The target is arsenate reductase from Pseudomonadota.

Target sequence: MNPSSSTSSPRVTIYHNARCSNSRGALAILREQGIEPEIVDYIAQPLDVSQLKALIGLLRVPVRDVMRSKEAVFQELGLDAAGVSDSQLIEAIAQHPILLNRPIVVTGERALLCRPPELVRNLLEN

Starting minibinder sequence: MSEEERRRLAAALEFAMRVHFVKMRKEFLRLKREGRLGPRVVRRLLREEYRRMYRSFEADYGREFAGIDYRREFRRFFRRFARRLRAALA

Computed backbone of the complex, before any changes:
């Protein structure tokens, strides 16, 4: 009999912008804990709508809470209007990735927007 | 198609066109500044964008508008999008 143990630590993914101090801080904390995450440069490699729906679904917060409303394109697209649906907000992020707030850290089926970066420790607790 | 369904479809198309217009205008202006935007390039990029936008629209709204043949309306809105984009580059 060959016992097959599939116990492995969940892969950790960070949706990261190197120009953002919170992104750099969260990555540093992961590394301090001995974790080398998969780093996703979502500006260079934009998420599509399906990927965004899955990611935002794991965050379990309103779509607007993970958007950067101070970006010029947010106002240009009129995204603060009451009639803009979650699907439309996600479509806007897919086409304008700078609209997505960062860093987002994912481990297994859990995700958190780590602002401030110390929040990443909440994902790592047992 | 009911008048309410027509209104909802038009609103969805207008939003999709606005989101892609902002992106495509920035790309075209960049290429123009770099001396890389000519009529052949414009035609190619608009054809490619049509295909991407249609796929995006189907993915985002296809279930909401199931049973509605929105292809004709999408093409009509895209022709306006393309005219506006060319005008913005003049």
């Amino acid at each position: 009999m060959n016992p097959s143990s599939s116990t492995s630590s969940p892969r950790v993914t960070i949706y990261h912008n190197a120009r953002c101090s919170n992104s750099r801080g969260a990555l540093a904390i992961l590394r301090e804990q001995g974790i080398e995450p998969e780093i996703v440069d979502y500006i260079a490699q934009p998420l599509d709508v399906s990927q965004l729906k899955a990611l935002i679904g794991l965050l379990r917060v309103p779509v607007r809470d993970v958007m950067r409303s101070k970006e010029a394109v947010f106002q240009e697209l009129g995204l603060d209007a009451a009639g803009v649906s979650d699907s439309q907000l996600i479509e806007a992020i897919a086409q304008h990735p700078i609209l997505l707030n960062r860093p987002i850290v994912v481990t297994g089926e859990r995700a958190l927007l780590c602002r401030p970066p110390e929040l990443v420790r909440n994902l790592l607790e047992n | 198609m009911s008048e309410e369904e027509r209104r909802r479809l038009a609103a969805a198309l207008e939003f999709a066109m606005r989101v892609h217009f902002v992106k495509m205008r920035k790309e075209f202006l960049r290429l123009k500044r770099e001396g890389r935007l000519g009529p052949r390039v414009v035609r190619r990029l608009l054809r490619e964008e049509y295909r991407r936008m249609y796929r995006s629209f189907e993915a985002d709204y296809g279930r909401e508008f199931a049973g509605i043949d929105y292809r004709r309306e999408f093409r009509r809105f895209f022709r306006r999008f393309a005219r506006r984009l060319r005008a913005a580059l003049a």

All structures and binding changes described here are computed by a predictive model, and none is measured.

The first variant carries A11E, in the binder's first helix, where the alanine makes no consistent contact with the target. Predicted affinity is essentially unchanged, so the starting design remains the parent. The glutamate only grazes target Q88 and probably lies too far out to matter by itself.

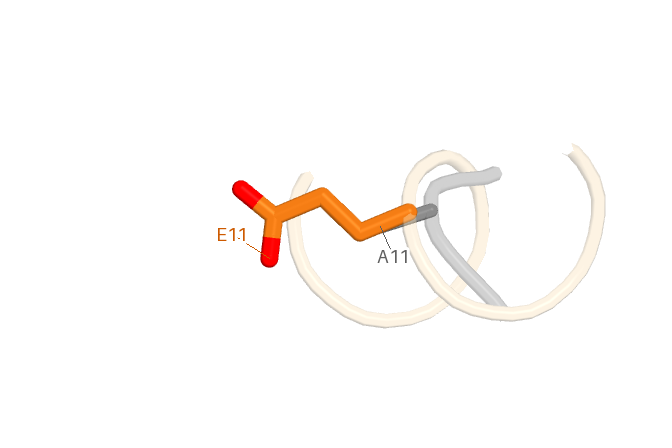
A11E, with no target residue near enough to draw; close-ups show old side chains in gray, new ones in orange and target residues in blue. These views use one predicted model apiece and draw its polar contacts as dashes; a bond that most other predictions lack is treated as absent in the text.

S56T, in the second helix, adds a methyl group to a serine that just brushes target Q95. The calculation has no real preference, and the parent stays. The threonine brushes target V49 instead, exchanging one marginal contact for another.

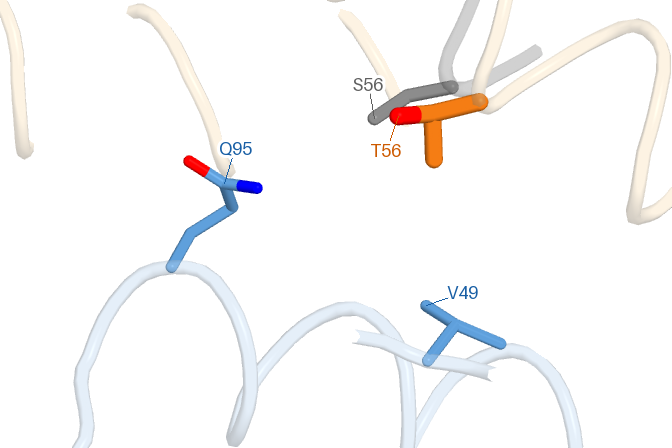
S56T with target V49 and Q95.

F15S/A16L changes two neighbors in the first helix. F15 rests against target L79, V84 and Q88, while A16 just reaches target E91. Predicted binding is far weaker, and the model cannot place the binder with confidence. Taking an aromatic ring off a largely hydrophobic patch is a plausible cause, though the bulkier leucine may contribute.

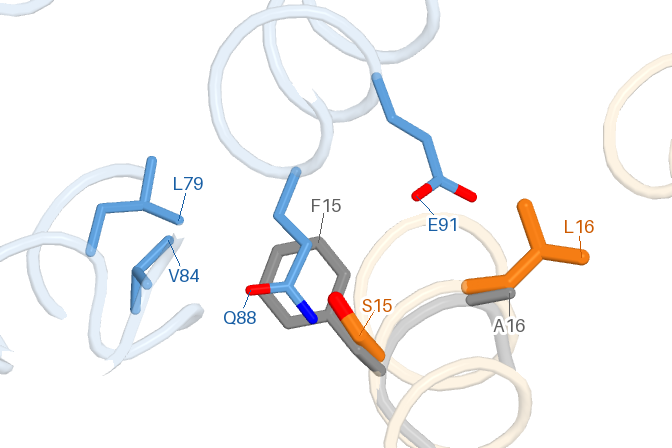
F15S/A16L laid onto the parent's pose, with target L79, V84, Q88 and E91.

In H20Q/V22M, also in the first helix, the original histidine lies against target Q95 and the valine sits among target E76, L77 and H96. The pair is strongly disfavored by the calculation. There is no reliable pose to inspect, but methionine may be too long for the space that valine occupies.

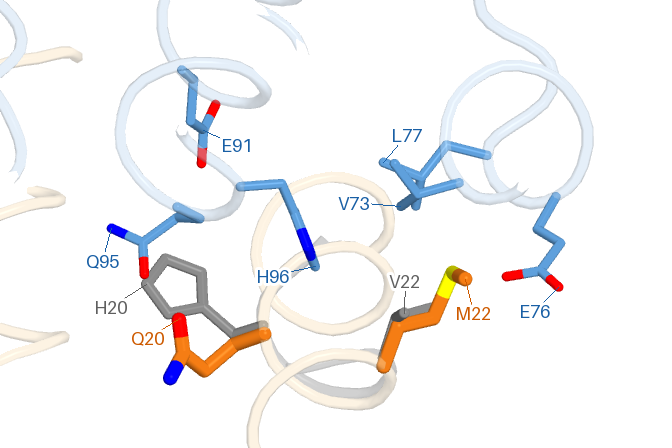
H20Q/V22M with target V73, E76, L77, E91, Q95 and H96.

K23E/R25A/D60K alters three charges. K23 lies along target Q95 and hydrogen-bonds to it, and R25 grazes target E76. D60, in the second helix, contacts target V49 and sits near the like charge of target E91. This variant underperforms badly in silico and has no dependable binding geometry. Losing the lysine's hydrogen bond could matter, but the three effects cannot be separated.

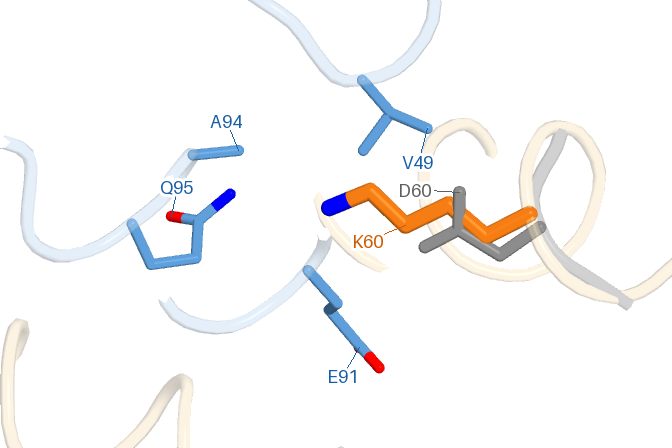
D60K laid onto the parent's pose, with target V49, E91, A94 and Q95.

F15L/V22N replaces both the ring on target L79, V84 and Q88 and the valine against target E76, L77 and H96. Predicted affinity is much lower, and the binder's placement becomes uncertain. Leucine is smaller than phenylalanine and asparagine is polar, so nonpolar packing probably suffers at one or both sites.

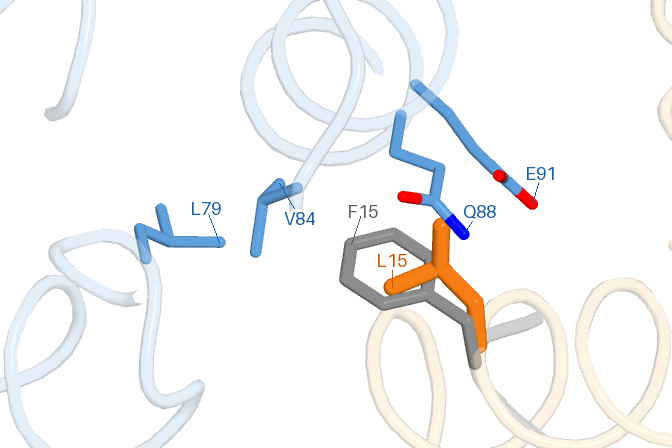
F15L superimposed on the parent's pose, with target L79, V84, Q88 and E91.

R18K/V19A falls in the middle of the first helix's contact face. R18 hydrogen-bonds to the backbone of target L77. V19 nestles against target L77, A92 and Q95, with a backbone hydrogen bond to target H96. The variant is far inferior by the score and yields no trustworthy complex. Alanine may underfill the valine's site, and lysine may not reproduce the arginine's bond.

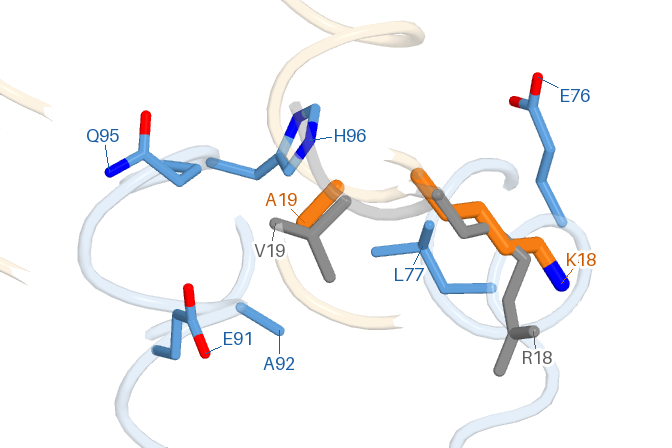
R18K/V19A with target E76, L77, E91, A92, Q95 and H96.

S2T/V22T/D60N combines a loop position that has no stable target contact, the valine on target E76, L77 and H96, and the aspartate by target V49 and E91. Predicted binding is about the same, and the parent is kept.

T22 retains only the contact with target H96. N60 sits against target V49 and S87, hydrogen-bonding to the S87 backbone and, through both side chain and backbone, to target K53. Binder A59 also engages target V49 and K53. Threonine may be tolerated because it shares valine's shape, or gains around position 60 may offset a loss at 22.

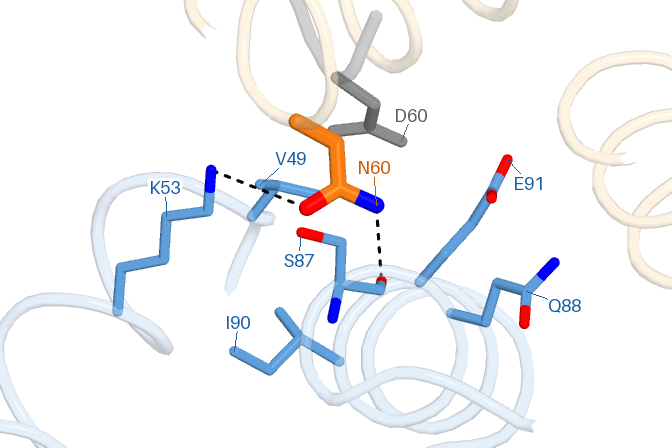
D60N with target V49, K53, S87, Q88, I90 and E91.

With F15N/A16R/V22I, the residues replaced are the ring on the target's L79 and V84 patch, the alanine near target E91, and the valine beside target L77 and H96. Predicted affinity is lower than the parent's. No convincing pose emerges, but asparagine seems a poor match for a hydrophobic patch. The contacts do not explain why the drop is smaller than with F15S/A16L.

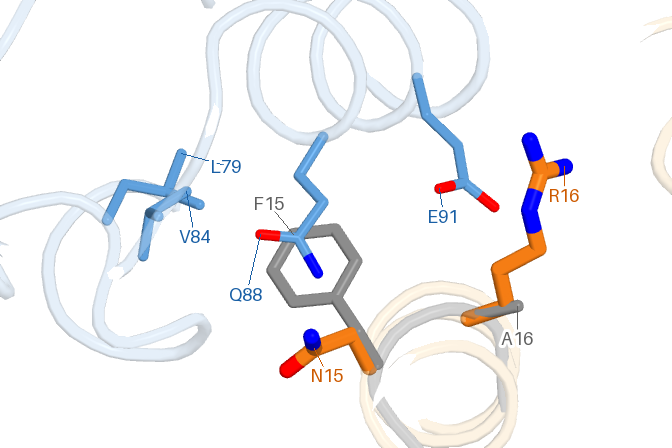
F15N and A16R laid onto the parent's pose, with target L79, V84, Q88 and E91.

F15D/R18K exchanges the same ring, together with the arginine that bonds to the backbone of target L77. The calculation heavily disfavors it and settles on no clear binding mode. A carboxylate would be costly to bury against target L79 and V84, although the lysine's share is unknown.

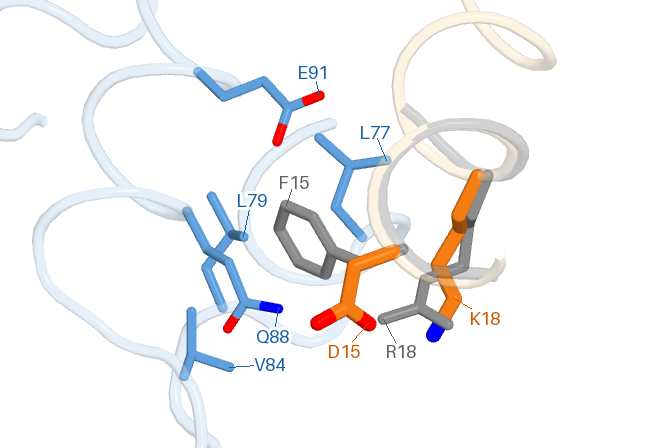
F15D/R18K superimposed on the parent's pose, with target L77, L79, V84, Q88 and E91.

V22A, on its own, trims the side chain that meets target E76, L77 and H96. Predicted binding is much weaker, with no well-defined pose. Here the loss belongs to one position, suggesting that the valine's two methyl groups supply packing the interface depends on.

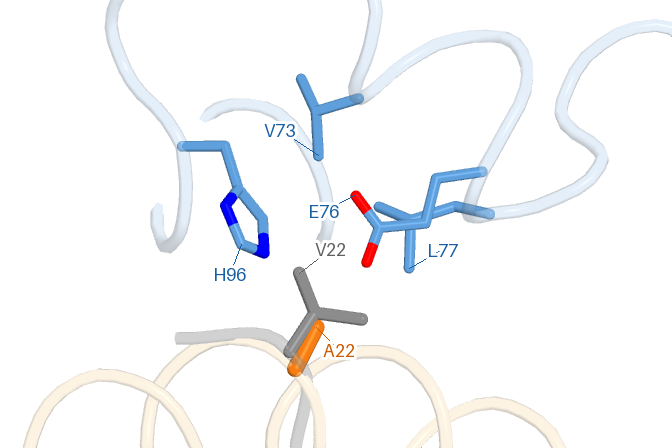
V22A with target V73, E76, L77 and H96.

F15V puts a small branched side chain where the ring covers target L79, V84 and Q88. It underperforms by a wide margin in silico, and the binder is no longer reliably placed. Hydrophobicity alone appears insufficient, presumably because valine lacks the reach to span the patch.

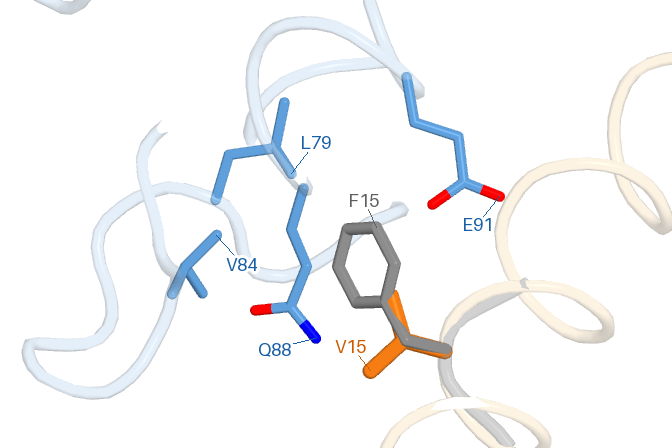
F15V laid onto the parent's pose, with target L79, V84, Q88 and E91.

F15H offers those same three target residues a different aromatic ring. By the score it is greatly inferior, and its pose is uncertain. Imidazole is smaller and more polar than phenyl, so the patch seems to need size and nonpolar character together.

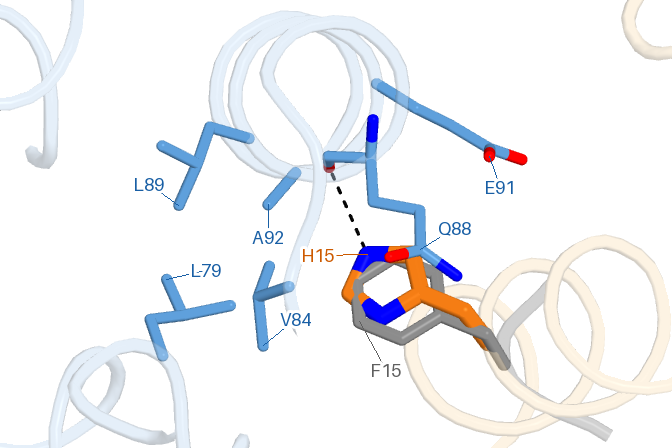
F15H with target L79, V84, Q88, L89, E91 and A92.

E14P/H20Q/D60N changes a first-helix glutamate with no lasting target contact, the histidine on target Q95, and the aspartate on target V49. Predicted affinity stays about level, and the mutations are not adopted.

P14 stays clear of the target, Q20 still lies against target Q95, and N60 keeps target V49 while hydrogen-bonding to target K53. Binder R18 loses its bond to target L77, perhaps because proline perturbs the helix. The tolerance of Q20 here points to methionine as the likelier problem in H20Q/V22M.

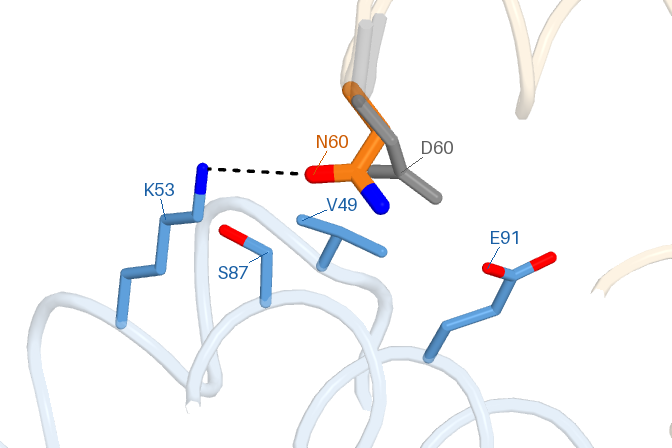
D60N with target V49, K53, S87 and E91.

A12K/A16S replaces two first-helix alanines, of which A12 has no regular partner and A16 lightly touches target E91. The calculation favors this variant, and it becomes the parent. S16 hydrogen-bonds to target E91, K12 brushes target Q88, and binder D60 gains a salt bridge to target K53. A small hydroxyl donor suits a nearby carboxylate and may explain the gain, but neither mutation is tested alone.

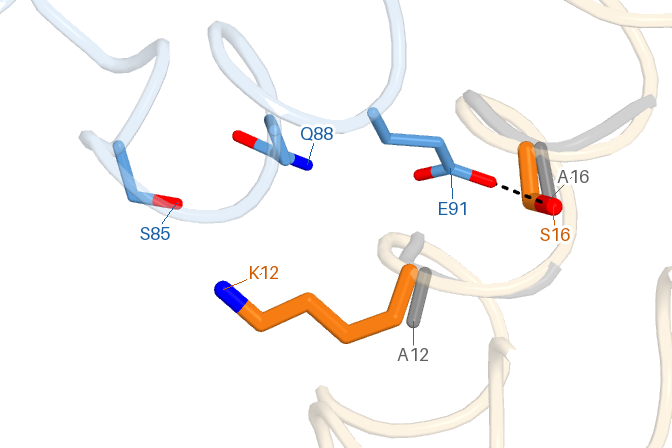
A12K/A16S with target S85, Q88 and E91.

On this new parent, V19H substitutes the valine lodged among target L77, A92 and Q95, whose backbone bonds to target H96. Predicted affinity is far lower, and the model finds no secure placement. A larger, polar ring probably fits poorly in a site that accommodates a compact hydrophobic group.

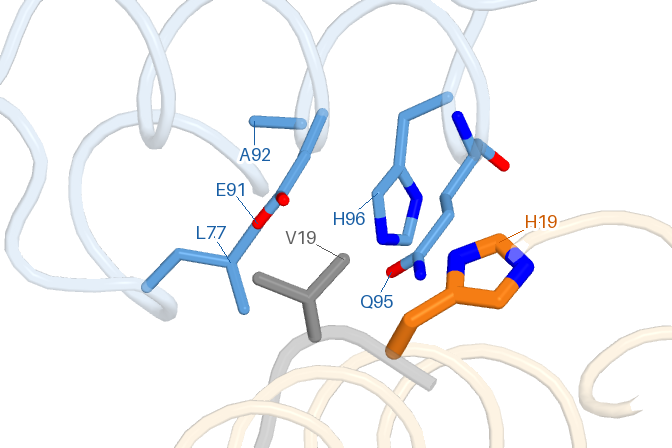
V19H with target L77, E91, A92, Q95 and H96.

F15L/K23R/Y61F involves the ring on target L79, V84 and Q88, the lysine bonded to target Q95, and a second-helix tyrosine that skims target S85, S87 and Q88. The combination severely underperforms in silico, leaving no credible pose. F15L is the natural suspect, given the single substitutions at that position, though the other two mutations are not cleared.

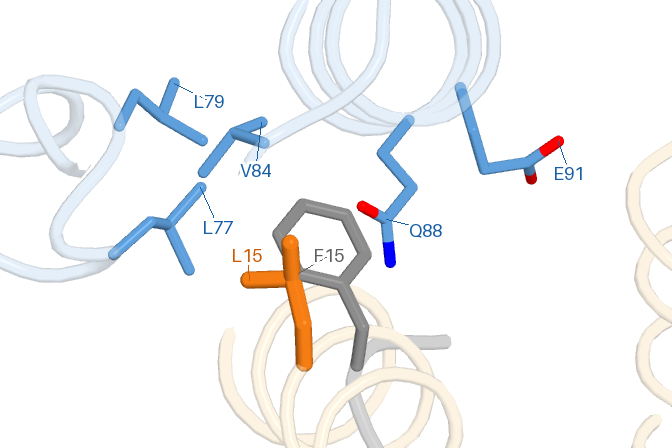
F15L with target L77, L79, V84, Q88 and E91.

Next comes A11E/R52E/S56T. In the current parent, A11 grazes target Q88, S56 grazes target V49, and R52, in the second helix, has no persistent target contact. Predicted binding is stronger, and all three mutations are carried forward.

E52 hydrogen-bonds to target Q95 and T56 settles against target V49, while E11 has no stable partner and a salt bridge from binder R25 to target E76 disappears. Since A11E and S56T are each neutral on the starting design, R52E may be responsible, but the combination or the changed parent could also account for the gain.

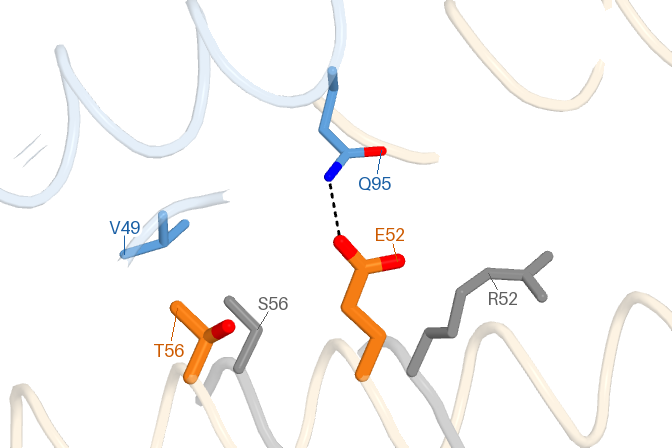
R52E and S56T with target V49 and Q95.

D60A removes a carboxylate that now forms a salt bridge with target K53, from a residue that also leans on target S87. Predicted affinity is much higher, and the variant becomes the parent.

A60 fits against target V49 and makes a backbone hydrogen bond to target S87. Binder A59 gains contact with target V49 and a backbone hydrogen bond to target K53, and binder K12 now rests on target Q88, although binder E52 loses its bond to target Q95. A small, uncharged side chain probably lets the second helix sit closer. Charge removal alone seems an incomplete explanation, because both variants containing D60N only match their parent.

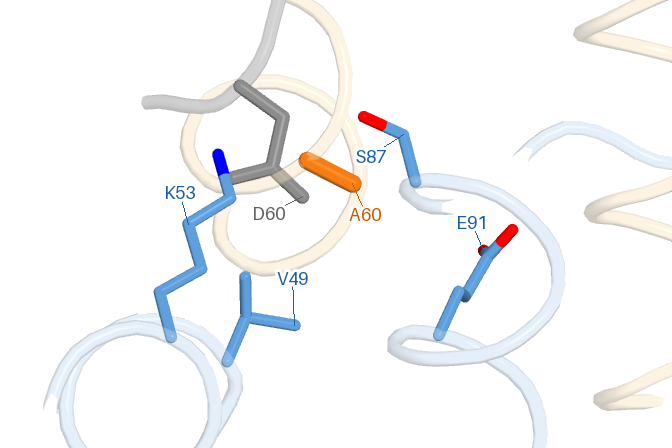
D60A with the previous binder laid onto the new pose, showing target V49, K53, S87 and E91.

The best design overall is therefore A11E/A12K/A16S/R52E/S56T/D60A. It has a confidently modelled interface, and its predicted binding is far stronger than that of the starting design.

Final sequence: MSEEERRRLAEKLEFSMRVHFVKMRKEFLRLKREGRLGPRVVRRLLREEYREMYRTFEAAYGREFAGIDYRREFRRFFRRFARRLRAALA

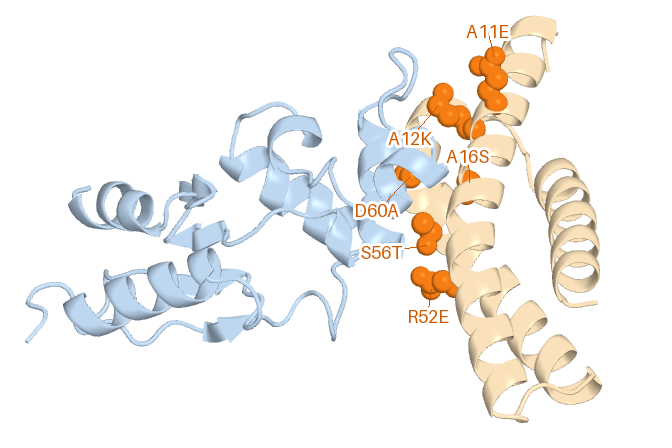
The whole final complex, with the target in pale blue, the binder in pale orange and side chains that differ from the start as orange spheres.

Against this target, the predictions favor a hydrophobic stripe along the binder's first helix. That means phenylalanine at 15 for target L79, V84 and Q88, a compact valine at 19 for target L77, A92 and Q95, and another at 22 for target E76, L77 and H96. Every variant that replaces F15 or V19 is disfavored. At 22, only the similarly shaped threonine is tolerated, and only in the company of other mutations.

Around that stripe, the calculation prefers polar partners for target E91 and Q95. In the final model, binder S16, H20 and Y61 hydrogen-bond to E91, binder T56 lies against it, and binder K23 bonds to Q95, while binder K12 and Y61 contact target Q88. On the second helix, the favored arrangement has alanines at 59 and 60 against target V49, with their backbones bonding to target K53 and S87.

The predictions argue against smaller or polar residues at 15, a bulky polar ring at 19, and truncation at 22. They also argue against keeping aspartate at 60 for its salt bridge, since alanine there gives much stronger predicted binding without one.